Mutating an antibody Fv against a winged helix-turn-helix regulator

The target is a winged helix-turn-helix transcriptional regulator from Candidatus Methanarcanum hacksteinii.

Target sequence: MELPATRSIHEGLDFEIVNKMESNPKITRTELASDLGVAESTISNHISSLIADGYIAREGSKKTGVWVILRK

Starting Fv, numbered sequentially along each chain: VH: EVQLVESGGGLVQPGGSLRLSCAASGFTLSNYWTHWVRQAPGKGLEWVGLIIRSIGKTIYDPKFQDRATISADNSKNTAYLQMNSLRAEDTAVYYCARQLSGRFDYWGQGTLVTVSS VL: DIQMTQSPSSLSASVGDRVTITCRASRDILDLLNWYQQKPGKAPKVLIYYADQLEEGVPSRFSGSGSGTDYTLTISSLQPEDFATYYCLQTFVTSVTFGQGTKVEIK

Predicted starting complex, target first:
């Protein structure tokens, strides 16, 4: 677990992304974009930030990686 | 002051085993991801694996999966790398590093493991 | 896992030169790319994270750029203390991968 300056993920798009990942750890960025009604680039930017801030991790094989929720 | 210190390196025969230690001071080890990285003499950096204490998980490069074990002892604020079935190609300086916000911000000085028959 | 290909393997440059080192990932790593400097006998030291964020205390002559699969480290005016080997690292997946390194030699 990392000790960053923490932002809340109990609301907003980050919250929605994390919930979807928790329910479906193999969800793709394309599926997230479709499910949440946003551009795929918006999903990618949020995912990068969530990984960098220690909220989620990508664990995985090259093609079949899974999302891991580290904290909410 | 944040510090990581590796120890336990030395000379070992092929087929042998070694346990390396990574002692942390100035921070609580279990609050961070701890990585092990090695570097053979004159060669590049090679990732060995990591421990994520918050979810009880260890992850290894596949080439070490069956002969490396990473663990930690929170009461000693120390992480460990156990390597078995050592070969000459495992000769390297072994580093531990902590991960903060997607980067390795602190590294130990390294400990040399020499595997020689 | 994700392959990281670094180029060049080595280079020689004069003090004051602009130096560019590239790193290519085998797939999109969403800007989760670090650059490290390593001097002989020492542990690596992070220079850049998240592709273009300068680590605190690192001189501003170092900068990072790129996105997707192609990333670049630039040293705008090479100094004598920049003699070192440089590595990129992807941190998009937990099985992180280093590039093979670029040795920078200074005359």
């Amino acid at each position: 677990m990392e000790l960053p300056a923490t932002r809340s993920i109990h609301e907003g798009l980050d919250f929605e992304i994390v919930n979807k990942m928790e329910s479906n750890p193999k969800i793709t960025r394309t599926e997230l974009a479709s499910d949440l009604g946003v551009a795929e680039s918006t999903i990618s930017n949020h995912i990068s930030s969530l990984i960098a801030d220690g909220y989620i991790a990508r664990e995985g094989s090259k093609k079949t990686g899974v999302w891991v929720i580290l904290r909410k | 002051e944040v510090q990581l210190v590796e120890s336990g390196g030395g000379l070992v025969q092929p087929g042998g085993s070694l346990r390396l230690s990574c002692a942390a001071s100035g921070f609580t080890l279990s609050n961070y991801w701890t990585h092990w990285v090695r570097q053979a003499p004159g060669k590049g950096l090679e990732w060995v694996g990591l421990i994520i204490r918050s979810i009880g998980k260890t992850i290894y490069d596949p080439k070490f999966q069956d002969r490396a074990t990473i663990s930690a002892d929170n009461s000693k604020n120390t992480a460990y790398l156990q390597m078995n079935s050592l070969r000459a190609e495992d000769t390297a300086v072994y580093y531990c590093a902590r991960q903060l916000s997607g980067r390795f911000d602190y590294w130990g000085q390294g400990t040399l493991v020499t595997v020689s028959s | 896992d994700i392959q990281m290909t670094q180029s060049p393997s080595s280079l020689s440059a004069s003090v004051g030169d602009r130096v560019t080192i590239t790193c290519r990932a085998s797939r999109d790593i969403l800007d989760l790319l670090n650059w490290y400097q390593q001097k002989p006998g020492k542990a690596p030291k992070v220079l850049i994270y998240y592709a273009d964020q300068l680590e605190e205390g690192v001189p501003s002559r170092f900068s990072g750029s790129g996105s997707g699969t192609d990333y670049t480290l630039t040293i705008s005016s090479l100094q004598p203390e920049d003699f070192a080997t440089y590595y990129c690292l992807q941190t998009f997946v937990t099985s992180v991968t280093f590039g093979q390194g670029t040795k920078v030699e200074i005359k």

Every structure and binding outcome here is a computer model's prediction, not a measurement.

Trial 1. What does light-chain L30N do to the starting design, the first parent? L30, in CDR-L1, rests against target R29 and I47, and its backbone hydrogen-bonds to target S48.

Result: Computed binding goes down sharply, and the mutation is dropped. The model finds no reliable placement for the Fv. Asparagine is close to leucine in size but polar, so it probably makes a poor partner for target I47.

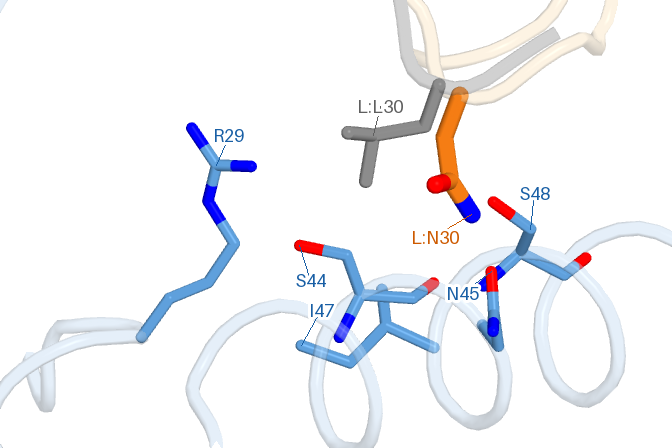
Light-chain L30N overlaid on the parent's pose near target R29, I47 and S48, with the old side chain gray, the new one orange and target residues blue. Only one of the repeated predictions is pictured each time, with dashes for its possible hydrogen bonds; a bond that most other predictions lack is treated as absent in the text.

Trial 2. How do heavy-chain L100S and light-chain T94I fare together? L100, in CDR-H3, only grazes target E2 and L3. T94, in CDR-L3, shares a backbone-to-backbone hydrogen bond with target R58.

Result: The variant is more likely to bind, by the model, and becomes the parent. I94 keeps the backbone bond and lies against target A57, R58 and E59, while S100 just brushes target E2. Light-chain Y50 gains a hydrogen bond to target S48. Isoleucine's larger nonpolar surface may help, though this trial cannot separate the mutations.

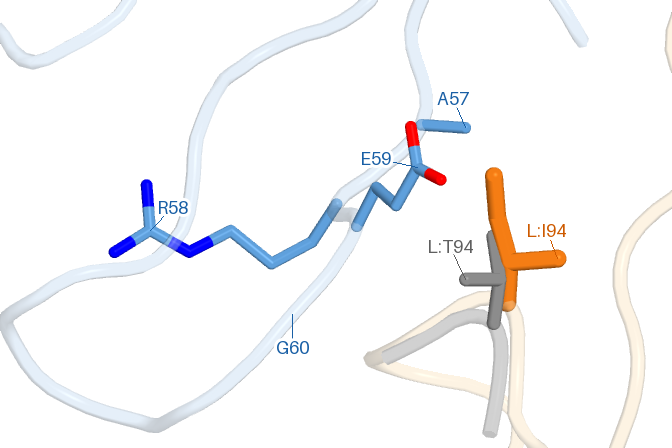
Light-chain T94I beside target A57, R58 and E59.

Trial 3. What comes of heavy-chain N31D with light-chain V93D? N31, in CDR-H1, contacts target L3, and V93, in CDR-L3, leans on target R58.

Result: Computed binding goes up, and both mutations carry forward. D93 forms a salt bridge with target R58 and a hydrogen bond to the backbone of target G60, while D31 only skims target M1 and E2. Light-chain L30 picks up target S44, and heavy-chain I55 loosens from target L70. Pairing an acid with the arginine is a plausible benefit, but neither mutation is tested alone.

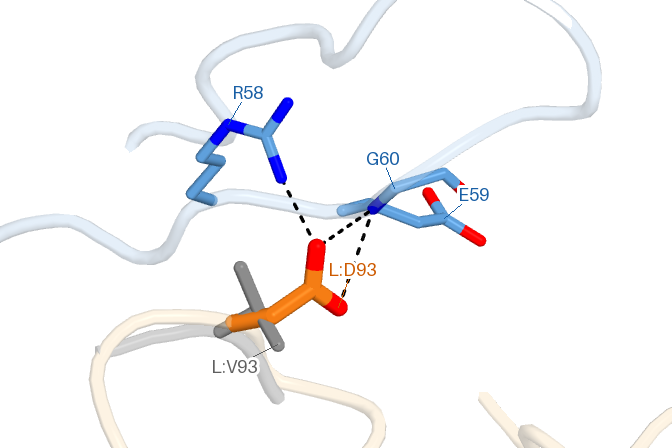
Light-chain V93D beside target R58, E59 and G60.

Trial 4. What happens with light-chain F92I and I94V, both in CDR-L3? F92 sits against target I51, R58 and W67, and I94 runs along target A57, R58 and E59.

Result: By the model, this variant is far less likely to bind, so the parent stays. No dependable complex is predicted. Both side chains shrink and an aromatic ring disappears, which may leave the loop too little contact surface.

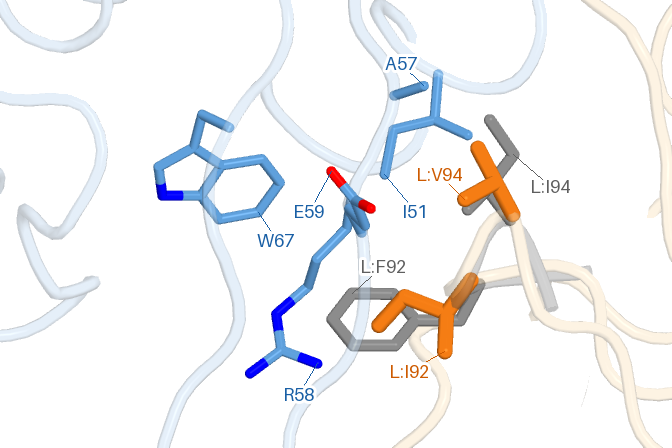
Light-chain F92I and I94V with target I51, A57, R58, E59 and W67.

Trial 5. What about light-chain L30N together with L32D? In CDR-L1, L30 now touches target S44 and I47, and L32 covers target I51 and A52 on the same helix.

Result: Computed binding goes down steeply, and neither mutation is kept. The Fv has no clear position on the target, perhaps because polar groups now face a nonpolar stretch of helix. L30N was already damaging alone, so the share due to L32D is unknown.

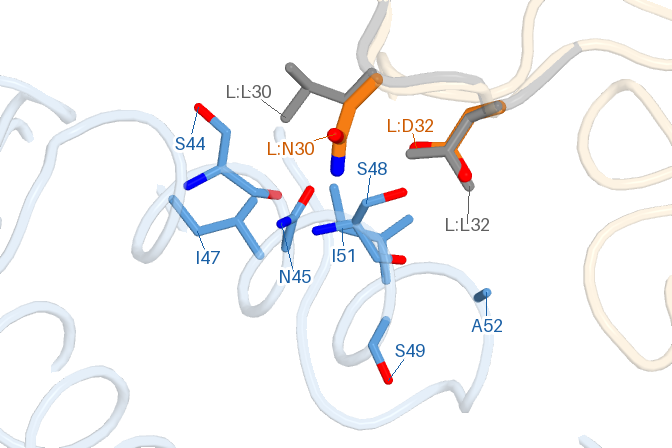
Light-chain L30N and L32D overlaid on the parent's pose near target S44, I47, I51 and A52.

Trial 6. What does light-chain L32E do alone? The leucine it replaces lies on target I51 and A52.

Result: The model rates the variant much less likely to bind, and the parent stands. Its placement is too uncertain to read contacts from. Burying a carboxylate against isoleucine and alanine, which cannot offset its charge, is probably costly.

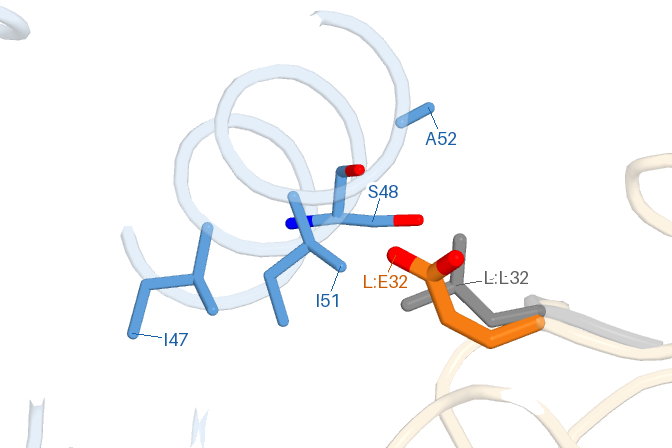
Light-chain L32E overlaid on the parent's pose near target I51 and A52.

Trial 7. How does heavy-chain S54D fare? S54, in CDR-H2, hydrogen-bonds to the backbone of target M1.

Result: Computed binding is about the same, and the parent is retained. D54 makes no lasting contact with the target. Heavy-chain I52 gains contact with target L70, while light-chain I94 loses its packing against target R58. The serine's hydrogen bond appears dispensable.

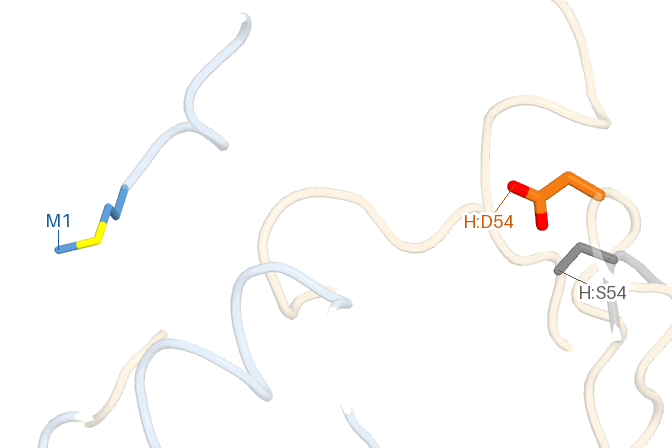
Heavy-chain S54D near target M1.

Trial 8. What follows from light-chain L30R? L30 meets target S44 and I47, with its backbone bonded to target S48.

Result: There is a large drop in computed binding, so leucine stays. The model cannot settle on a bound arrangement. Like asparagine, arginine puts a polar group where a nonpolar one seems preferred, and nearby target R29 may also repel it.

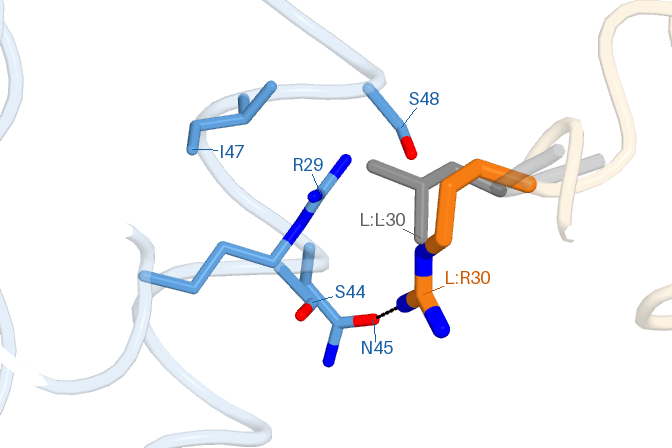
Light-chain L30R with target R29, S44, I47 and S48.

Trial 9. What does light-chain I94V do by itself? I94 spans target A57, R58 and E59 and bonds to the R58 backbone.

Result: The variant is less likely to bind, by the model, and is set aside. Valine keeps the backbone bond and still touches target R58 and E59, while heavy-chain I55 regains target L70. The likely cost is that valine, a carbon shorter, no longer reaches target A57. The loss is milder than in trial 4, suggesting that F92I did additional harm there.

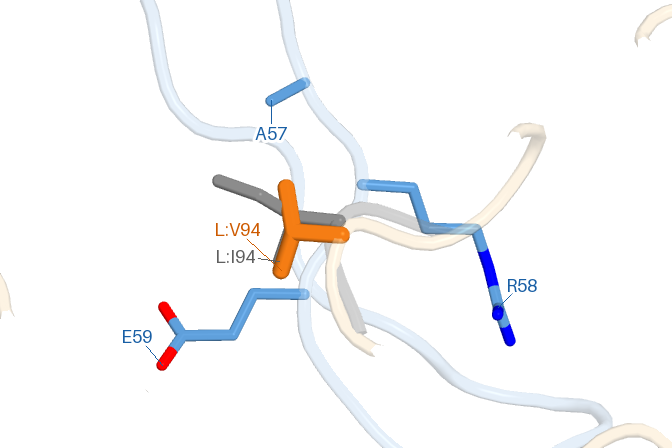
Light-chain I94V beside target A57, R58 and E59.

Trial 10. What is the effect of heavy-chain D31F? D31 has only glancing contact with target M1 and E2.

Result: Computed binding goes down a long way, and aspartate remains. F31 is similarly peripheral, brushing target E2 and L3. These contacts do not explain so large a loss.

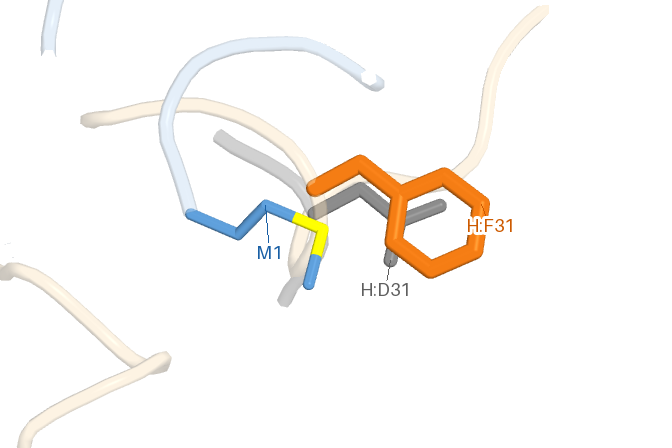
Heavy-chain D31F near target M1.

Trial 11. How does light-chain L32Y compare with the parent? L32 rests on the target helix at I51 and A52.

Result: It is far less likely to bind, by the model, and is discarded. No trustworthy pose emerges. Tyrosine is uncharged but bulky, so together with L32E this suggests a site suited to a nonpolar side chain of moderate size.

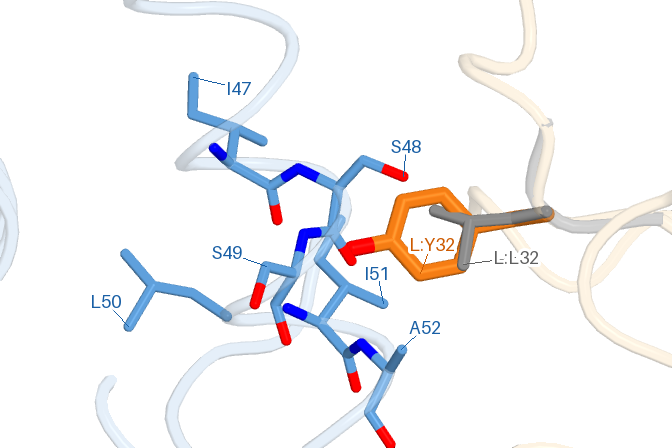
Light-chain L32Y overlaid on the parent's pose near target S48, I51 and A52.

Trial 12. What do heavy-chain S100G and light-chain D28W do together? S100 grazes target E2, and D28, in CDR-L1, forms a salt bridge with target R29.

Result: Computed binding goes down, leaving the parent in place. G100 still grazes target E2, and W28 lies against target R29 without a salt bridge. In the light chain, L32 gains contact with target S48, L30 loses its backbone bond to that serine, and R27 is no longer near the like charges of target R29 and R58. The lost polar interactions may outweigh the gains, though glycine's flexibility could also contribute.

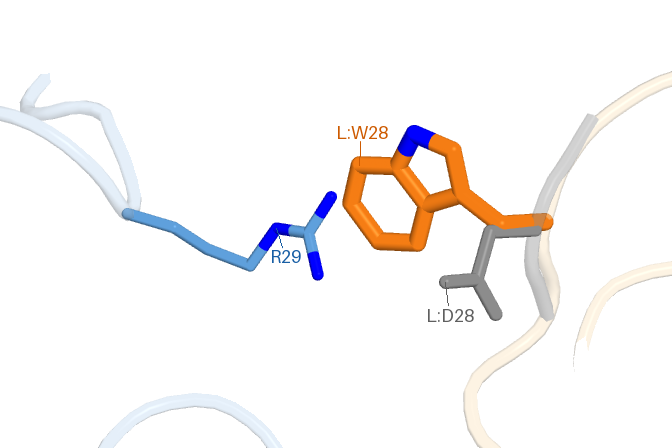
Light-chain D28W beside target R29.

Trial 13. What if heavy-chain I55L accompanies light-chain L32Y? I55, in CDR-H2, lightly touches target V68 and L70, while L32 covers target I51 and A52.

Result: The pair makes binding much less likely, by the model, and is not adopted. The Fv cannot be placed with confidence. L32Y did the same alone and probably accounts for this, so little is learned about I55L.

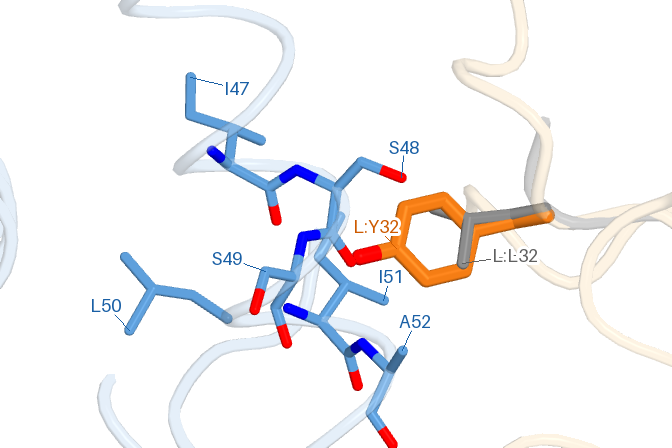
Light-chain L32Y overlaid on the parent's pose beside target I47, I51 and A52.

Trial 14. What happens when heavy-chain S100L and light-chain I94T restore the starting residues? S100 skims target E2, and I94 lies along target A57, R58 and E59.

Result: Computed binding goes down sharply, so S100 and I94 stay. T94 hydrogen-bonds to the backbone of target R58 but lacks isoleucine's packing, and L100 hardly reaches target M1 and E2. The Fv shifts, and light-chain D93 loses its bond to target G60. Given trial 9, lost packing at position 94 is probably part of the cause.

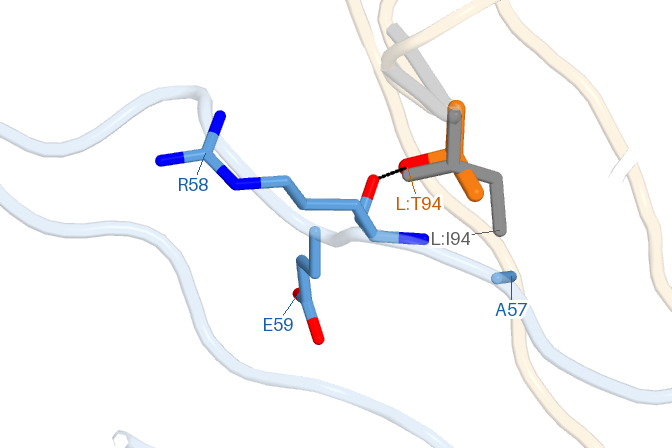
Light-chain I94T beside target A57, R58 and E59.

Trial 15. How do heavy-chain L29I and light-chain S95L fare? Neither L29, in CDR-H1, nor S95, in CDR-L3, touches the target consistently.

Result: Computed binding is essentially unchanged, and the parent is kept. Heavy-chain I55 settles against target L70, but neither new side chain makes steady contact, which probably explains the lack of effect.

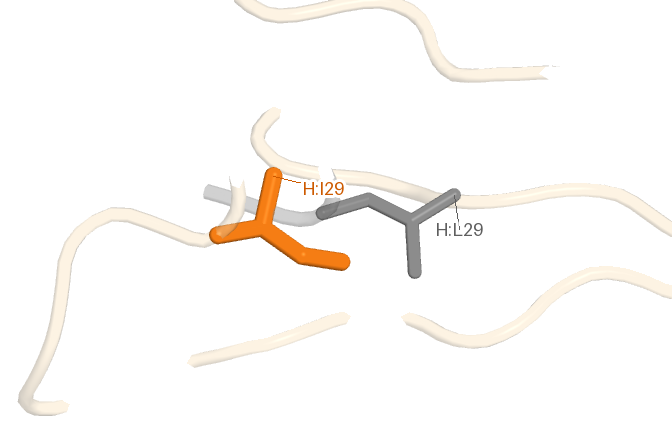
Heavy-chain L29I, with no target residue close enough to draw.

Trial 16. What comes of light-chain T91W? T91, in CDR-L3, only just reaches target I51.

Result: The variant is more likely to bind, by the model, and becomes the parent. W91 presses against target I51 and A52, the patch that light-chain L32 also contacts. The broad indole ring probably covers nonpolar surface that threonine left open.

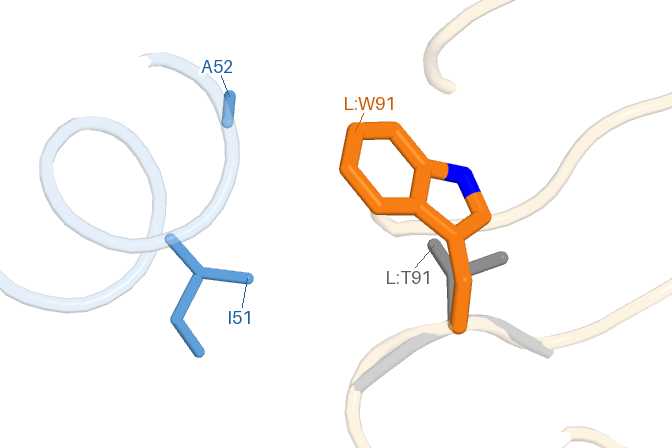
Light-chain T91W beside target I51 and A52.

Trial 17. What does light-chain D28Y do? D28 holds the salt bridge to target R29.

Result: Computed binding goes down steeply, and the mutation is dropped. Y28 scarcely touches target R29, and the Fv shifts. Light-chain L32 loses target A52, and light-chain D93 loses its bond to target G60. Both aromatic replacements tried here remove the salt bridge, which suggests that this charge pair helps position the light chain.

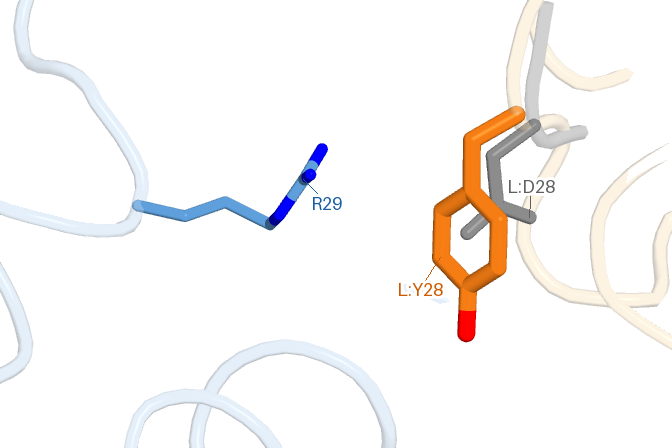
Light-chain D28Y beside target R29.

The best design overall comes from trial 16 and is far more likely to bind than the start, by the model. It carries heavy-chain N31D and L100S with light-chain T91W, V93D and T94I, and its interface is confidently predicted.

Final Fv: VH: EVQLVESGGGLVQPGGSLRLSCAASGFTLSDYWTHWVRQAPGKGLEWVGLIIRSIGKTIYDPKFQDRATISADNSKNTAYLQMNSLRAEDTAVYYCARQSSGRFDYWGQGTLVTVSS VL: DIQMTQSPSSLSASVGDRVTITCRASRDILDLLNWYQQKPGKAPKVLIYYADQLEEGVPSRFSGSGSGTDYTLTISSLQPEDFATYYCLQWFDISVTFGQGTKVEIK

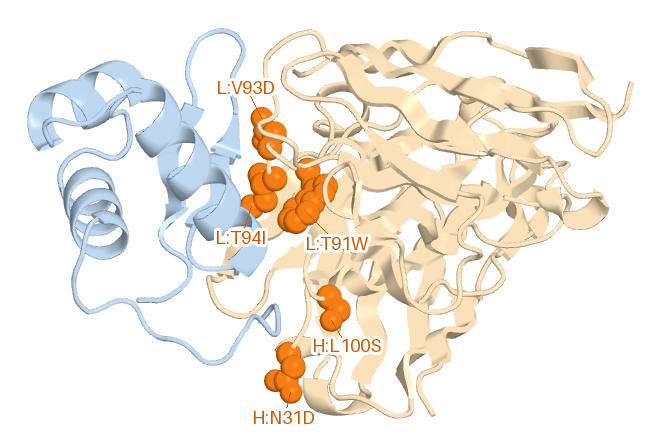
The whole final complex, with the target pale blue, the binder pale orange and side chains that differ from the start as orange spheres.

What does this target want from a binder? The predictions favor nonpolar cover for the target helix bearing I47, I51 and A52, supplied by leucines at light-chain 30 and 32, tryptophan at 91 and probably phenylalanine at 92. Along the target strand from A57 to E59, they favor isoleucine at light-chain 94, which adds side-chain packing to a backbone hydrogen bond. They also favor acids facing the target's arginines: light-chain D28 for target R29 and, on the evidence of a paired mutation, light-chain D93 for target R58.

In the modelled complex, heavy-chain W33 rests on target M1 and L70, heavy-chain K57 pairs with target E59, and CDR-H3 hydrogen-bonds to target E2, though no trial tests these contacts directly.

The predictions argue against polar or charged residues at light-chain 30 and 32, tyrosine at 32, aromatics at 28, and smaller side chains at 94 and probably 92. They also disfavor phenylalanine at heavy-chain 31, even though that position makes little side-chain contact.